Side-chain edits in a nanobody against SdhE

The site on SdhE, a bacterial FAD assembly factor, poses a problem of mixed chemistry. Leucine and phenylalanine side chains sit among acidic, basic and amide groups, across helices and adjoining loops. A binder must cover the nonpolar surface without stranding the polar groups beside it. Here a 122-residue nanobody is edited against that site. All structures and outcomes are computer predictions, and none has been measured.

Target sequence: MTTEAELNRLKWQCRRGMLELDLFLQNFLEGSYNKLPQKDQGLFAELLSNTDQDLYAWLTGQEEPSNEAFKRMVKLIRQQPKTIF

Starting nanobody sequence: EVQLQASGGGFVQPGGSLRLSCAASGSLSSLLAVGWFRQAPGKEREFVSAITIFFDPRSYYADSVKGRFTISRDNSKNTVYLQMNSLRAEDTATYYCAPLNLGSILGGYDYWGQGTQVTVSS

Numbering runs sequentially along each chain, without an antibody numbering scheme. Every edit is in the nanobody, whose binding loops are CDR1, CDR2 and CDR3. Each variant is made from, and compared with, the best design so far.

Variant 1. L102V shortens a CDR3 leucine that contacts target L23, F24, N27, Q80 and K82 and shares a backbone hydrogen bond with K82. The variant is predicted to bind better, and the edit is carried forward. Valine keeps only F24, N27 and Q80, while binder S30 gains target F85. A compact side chain may settle more easily here, though the contacts alone do not explain the gain.

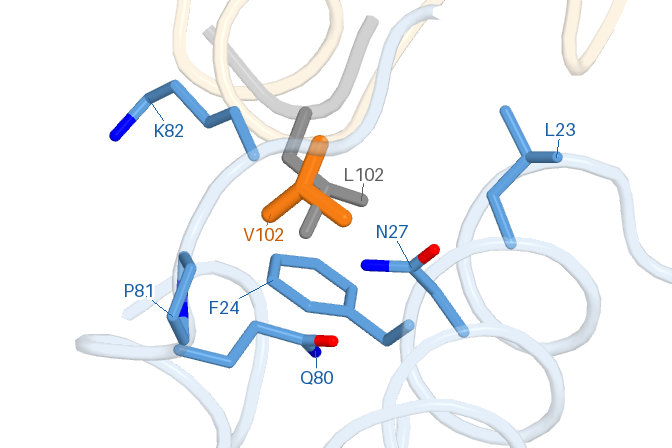
L102V beside target L23, F24, N27, Q80 and K82, with the old side chain gray, the new one orange and target residues blue. Here and below, any dashes link polar atoms that lie close in one sampled model; the text goes by what most predictions agree on, which may be fewer bonds.

Variant 2. N101R replaces a CDR3 asparagine that now rests against target K82. The calculation disfavors it, and gives no reliable placement for the arginine. A positive charge beside a lysine may be costly in this setting.

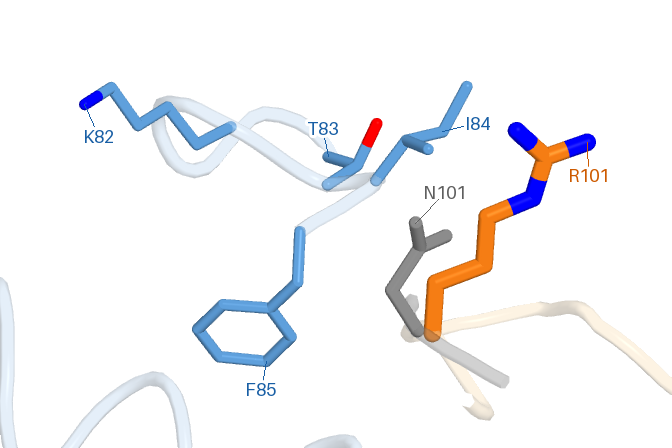
N101R with target K82, T83, I84 and F85.

Variant 3. L32I moves the branch point of a CDR1 side chain that only grazes target N27 and F85. It is expected to hurt greatly, and the binding geometry becomes uncertain. Such light contacts do not explain the loss; branching beside the backbone may disturb the loop in its present surroundings.

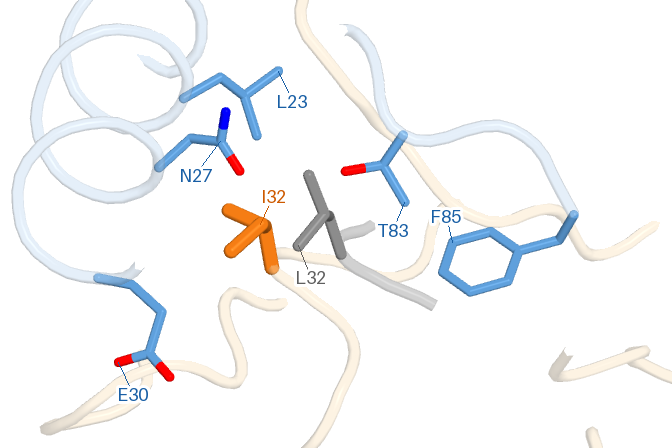
L32I with target L23, N27, E30, T83 and F85.

Variant 4. F54I and N101R alter a CDR2 ring lying against target E30 and F85 and the asparagine beside target K82. The pair ranks lower, with neither residue placed reliably. Since N101R also loses alone, this says little about F54I.

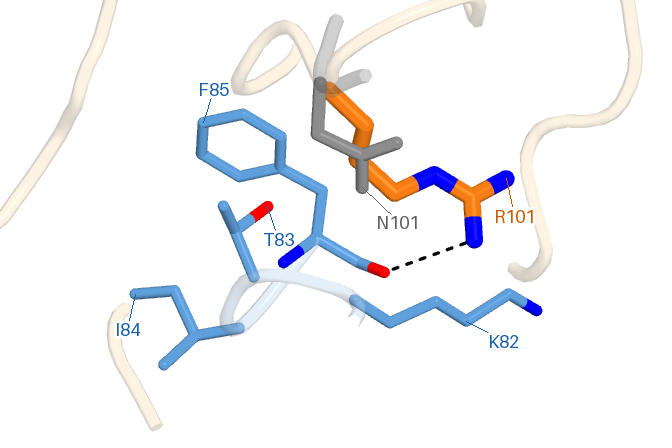
N101R in variant 4, with target K82, T83, I84 and F85.

Variant 5. L106G removes a CDR3 side chain that meets target F24, and G108A adds a methyl group where there is no lasting contact. The variant underperforms in silico and has no well-defined pose. Lost nonpolar cover or altered loop flexibility could each contribute.

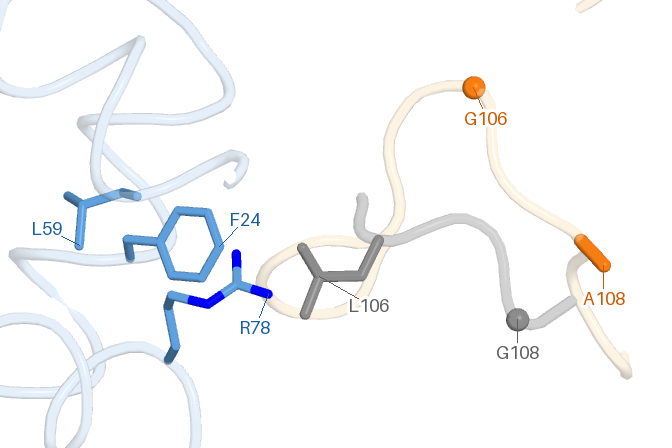
L106G and G108A laid onto the earlier design's pose, with target F24, L59 and R78.

Variant 6. F54I, N101R and L106G together change the residues touching target E30 and F85, K82, and F24, respectively. Binding is predicted to be worse. The model cannot place the new residues with confidence, and their separate effects remain unresolved.

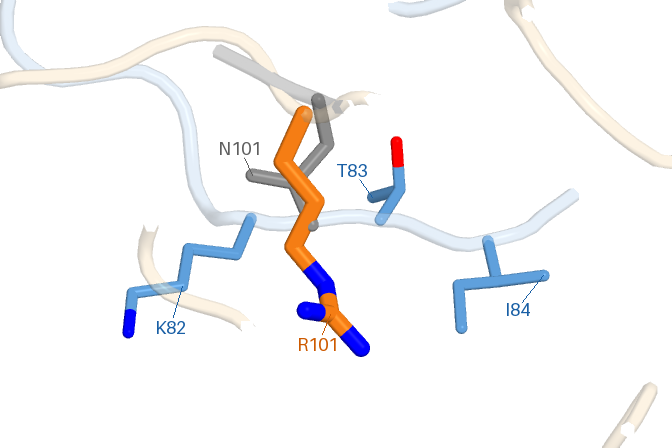
N101R in variant 6, with target K82, T83 and I84.

Variant 7. L32I, F54I and N101R edit all three loops, at a leucine brushing target N27 and F85, a ring against E30 and F85, and an asparagine against K82. The calculation strongly disfavors the set and settles on no clear pose. The loss resembles that of L32I alone, which may account for much of it.

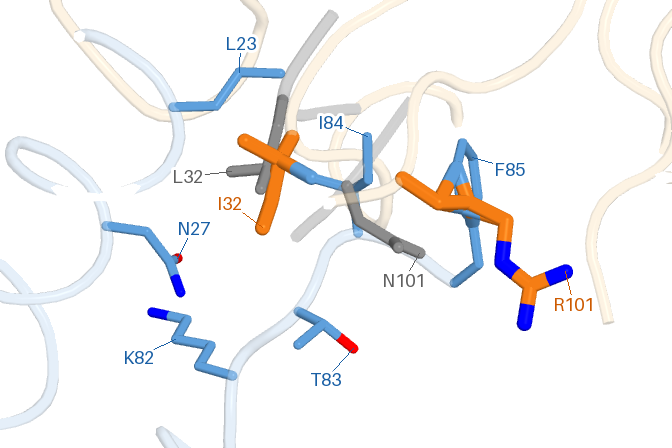
L32I and N101R in variant 7, with target L23, N27, K82, T83, I84 and F85.

Variant 8. S30R, L32I and N101L replace a CDR1 serine on target F85, the leucine near N27 and F85, and the asparagine beside K82. This variant ranks far lower, without a dependable pose. Pairing L32I with a neutral residue at 101 and an arginine at 30 does not offset its predicted cost.

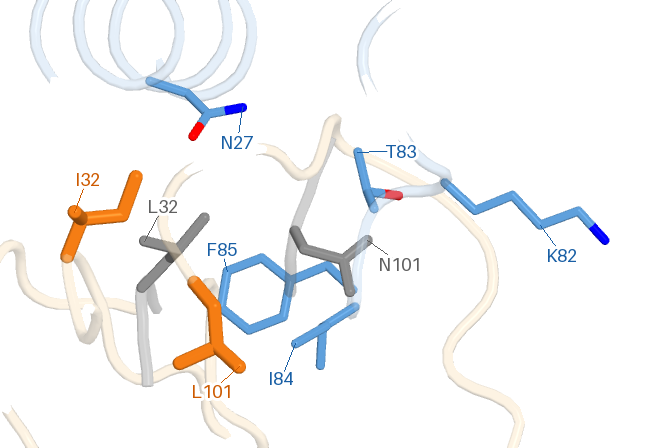
L32I and N101L with target N27, K82, T83, I84 and F85.

Variant 9. L31F enlarges a CDR1 leucine that makes glancing contact with target F85. The edit is expected to hurt. The ring finds no steady partner, binder S30 loses F85, and binder D56 loses a salt bridge to target R15. The extra bulk may shift the nanobody without covering any new surface.

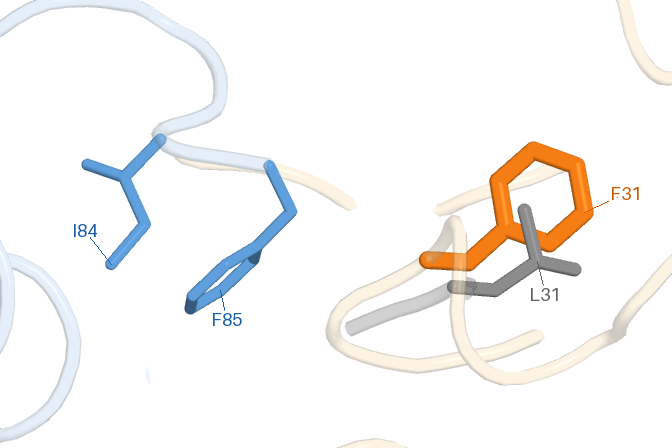
L31F with target I84 and F85.

Variant 10. S30L and L31W enlarge two residues near target F85, while I105Y replaces a CDR3 isoleucine seated against target E20 and L23. Predicted binding is much worse, and the pose is unresolved. Crowding is plausible with three larger side chains, but none can be singled out.

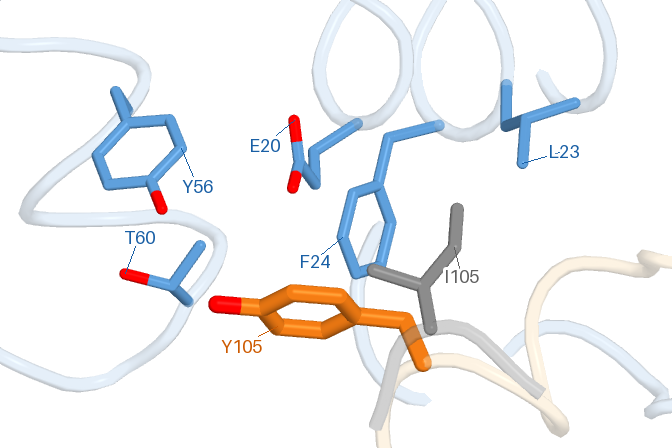
I105Y with target E20, L23, F24, Y56 and T60.

Variant 11. L32T, F54V and F55Y change the leucine grazing target N27 and F85, the ring on E30 and F85, and a second CDR2 ring on Q26 and N27. The variant underperforms badly in silico, with no trustworthy placement. Less nonpolar bulk and two added hydroxyls may suit this face poorly.

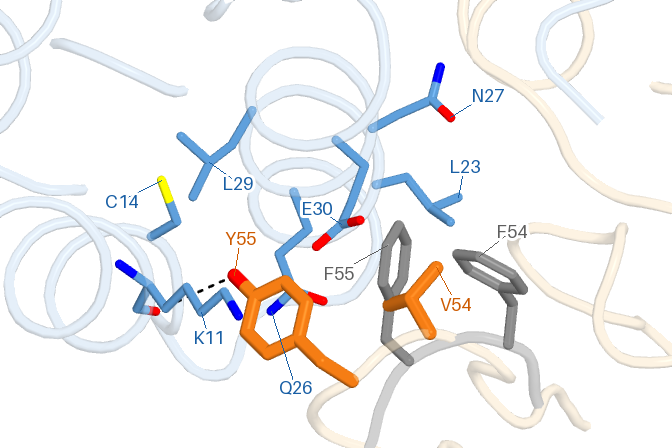
F55Y and F54V with target K11, C14, L23, Q26, N27, L29 and E30.

Variant 12. F55I removes the ring against target Q26 and N27, and V102R replaces the valine among target F24, N27 and Q80. The pair is strongly disfavored by the calculation, which yields no firm pose. A long, charged arginine probably fits poorly where valine sits, although losing the ring may also matter.

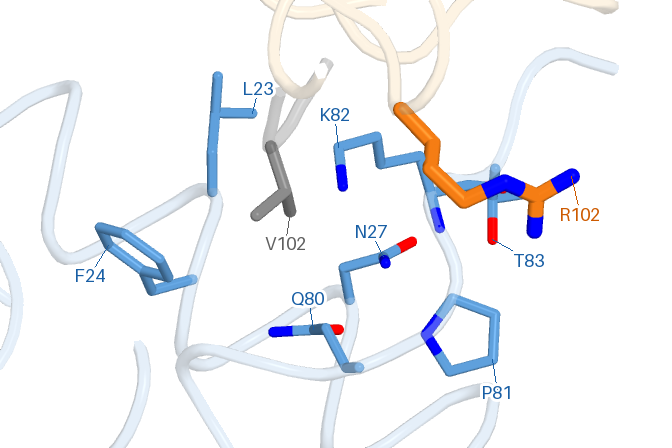
V102R laid onto the earlier design's pose, with target L23, F24, N27, Q80 and K82.

Variant 13. L32I and N101R, at the positions near target N27 and F85 and against K82, are combined with I53N, at a CDR2 residue with no regular target contact. The variant outperforms the best design so far in silico, and all three edits are carried forward. I32 lightly touches target L23, N27, K82 and T83, R101 grazes L23 and K82, and N53 still has no steady partner. Binder F54 trades target F85 for L23, Q26 and N27, and binder L106 leaves F24. Two edits that each lose alone thus belong to a predicted gain. N53 may reshape CDR2 and reseat the nanobody, but it is never tested alone.

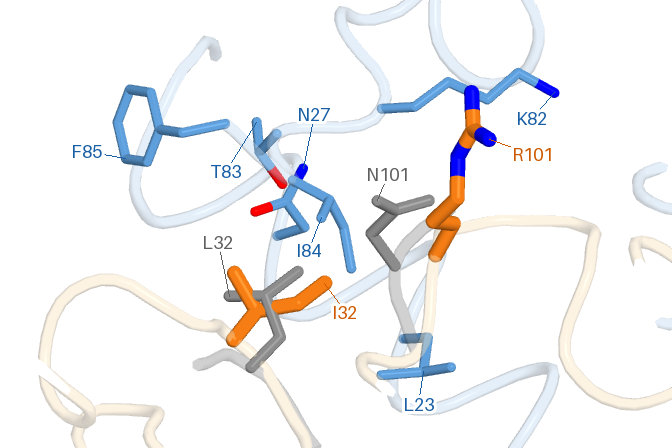
L32I and N101R in variant 13, with target L23, N27, K82, T83, I84 and F85.

Variant 14. L31R replaces a leucine now skimming target I84, and D56P replaces the CDR2 aspartate that forms a salt bridge with target R15. The variant ranks far lower and cannot be placed reliably. Proline removes the charge pairing and constrains the backbone, a plausible cost that cannot be separated from that of L31R.

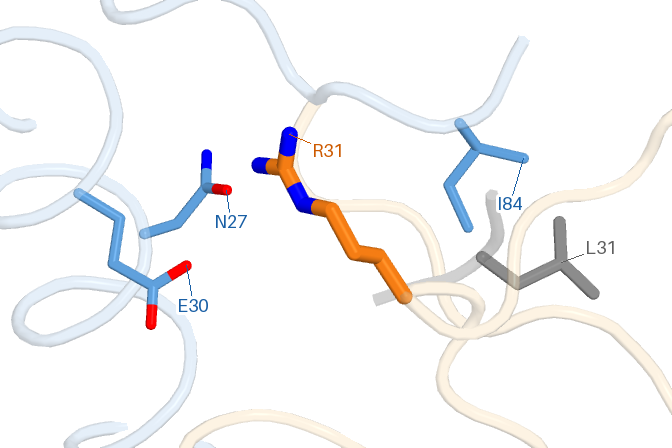
L31R laid onto the earlier design's pose, with target N27, E30 and I84.

Variant 15. A33G removes a CDR1 methyl group grazing target L23, and F54I shrinks the ring now against target L23, Q26, N27 and E30. The pair is predicted to bind far better and is carried forward. G33 has no steady contact, while I54 keeps Q26, N27 and E30. Binder I32 and L100 now press against target L23, and binder V102 forms the backbone hydrogen bond with target K82. Binder F55 loses a backbone hydrogen bond to target E30, D56 its packing against R15, and L100 its contact with L19. Trimming both side chains may let the nanobody close more snugly around L23. The credit belongs to the pair in this background, since earlier variants containing F54I rank lower.

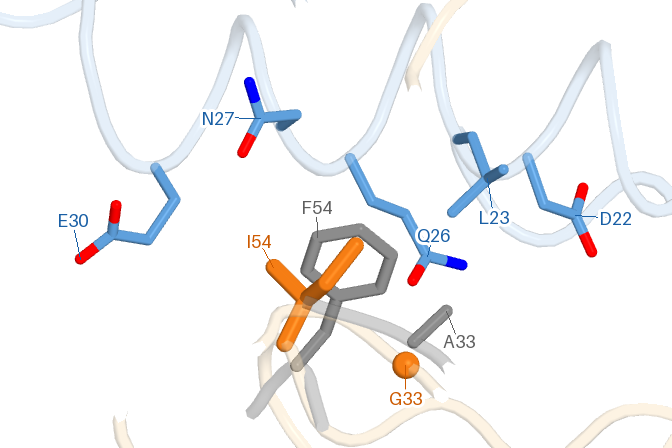
F54I and A33G with target D22, L23, Q26, N27 and E30.

Variant 16. L31N changes a leucine now without steady contact, F55W enlarges the ring among target K11, Q26, L29 and E30, and R58G removes a CDR2 arginine lying against the like-charged target R15. The set is expected to hurt considerably, and its pose is uncertain. Any relief of repulsion may be outweighed by lost packing, a looser loop or an oversized ring.

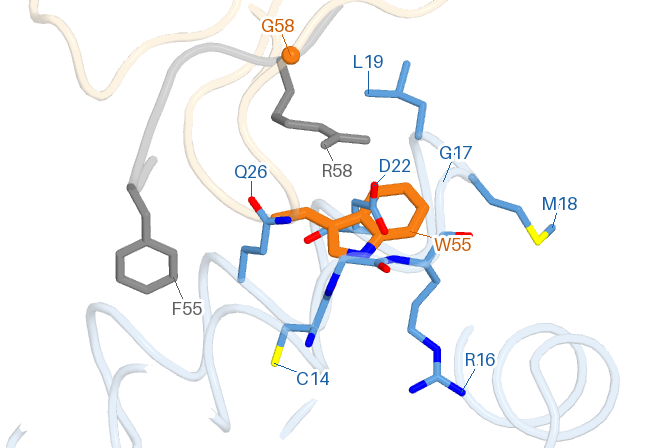
F55W and R58G laid onto the earlier design's pose, with target R15, L19, D22 and Q26.

Variant 17. S30R, L31V and G103E replace a serine brushing target I84 and F85, the uncontacted leucine, and a CDR3 glycine just reaching target E20 and F24. The calculation disfavors them by a wide margin. R30 grazes target I84, V31 grazes F85, and E103 meets K82. Binder I105 exchanges target L19 for F24, while binder V102 loses both its packing and its hydrogen bond with K82. The glutamate may draw the lysine away from V102, or CDR3 may simply need glycine here.

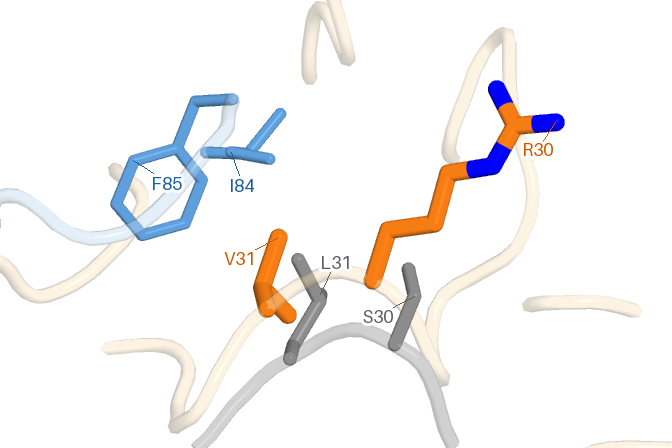
S30R and L31V with target I84 and F85.

Variant 18. S30I and G103S again change the serine near target I84 and F85 and the glycine near E20 and F24. Binding is predicted to be far worse. I30 holds no steady contact, and S103 only brushes target K82. Binder I54 shifts from target E30 to L23; binder D56 gains contact with R15 and a backbone hydrogen bond to Q26; binder R58 moves away from R15. The V102 hydrogen bond to target K82 is lost again. Even a small, neutral side chain at 103 may distort CDR3, though position 30 changes in both variants too.

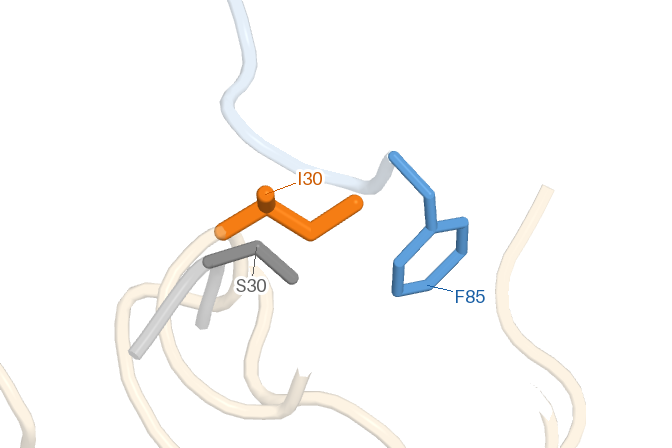
S30I with target F85.

The best design overall is variant 15, carrying L32I, A33G, I53N, F54I, N101R and L102V. It is predicted to bind far better than the starting nanobody, and its modelled interface is of moderate confidence.

Final nanobody sequence: EVQLQASGGGFVQPGGSLRLSCAASGSLSSLIGVGWFRQAPGKEREFVSAITNIFDPRSYYADSVKGRFTISRDNSKNTVYLQMNSLRAEDTATYYCAPLRVGSILGGYDYWGQGTQVTVSS

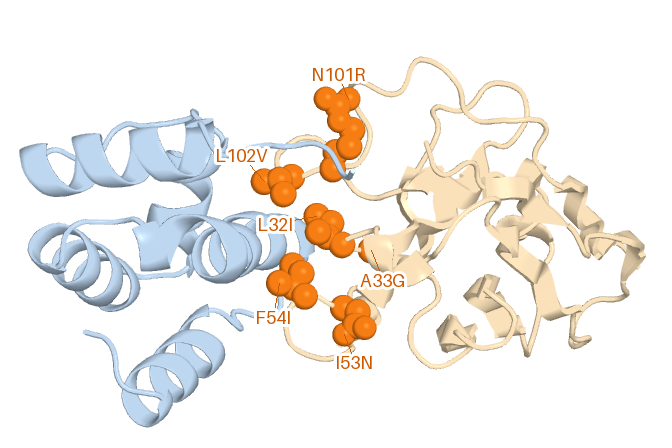
The whole final complex, with the target pale blue, the binder pale orange and side chains that differ from the start as orange spheres.

For this target, the predictions favor compact nonpolar side chains around L23, supplied by binder I32, L100 and V102. V102 also meets target F24, N27 and Q80 and forms a backbone hydrogen bond with K82. Target L19 is covered by I105 and framework residues F47, A50 and Y60, whose hydrogen bond to target D22 adds a polar anchor. In CDR2, the favored arrangement is an aliphatic residue at 54 against target Q26, N27 and E30, beside a phenylalanine at 55 against K11, Q26, L29 and E30. The preferences at 32, 33, 53, 54 and 101 hold as a combination and may not transfer singly.

The predictions argue against extra bulk at binder positions 30 and 31, and for keeping F55, I105, D56 and G103, although most of this evidence comes from grouped edits. A long, charged residue at 102 also appears unsuitable. Binder R58 remains near target R15 despite their like charges, and the one variant that removes it ranks far lower. Overall, the calculation favors close nonpolar fit around target L19 and L23 with the K82 backbone bond intact, rather than larger side chains reaching toward F85.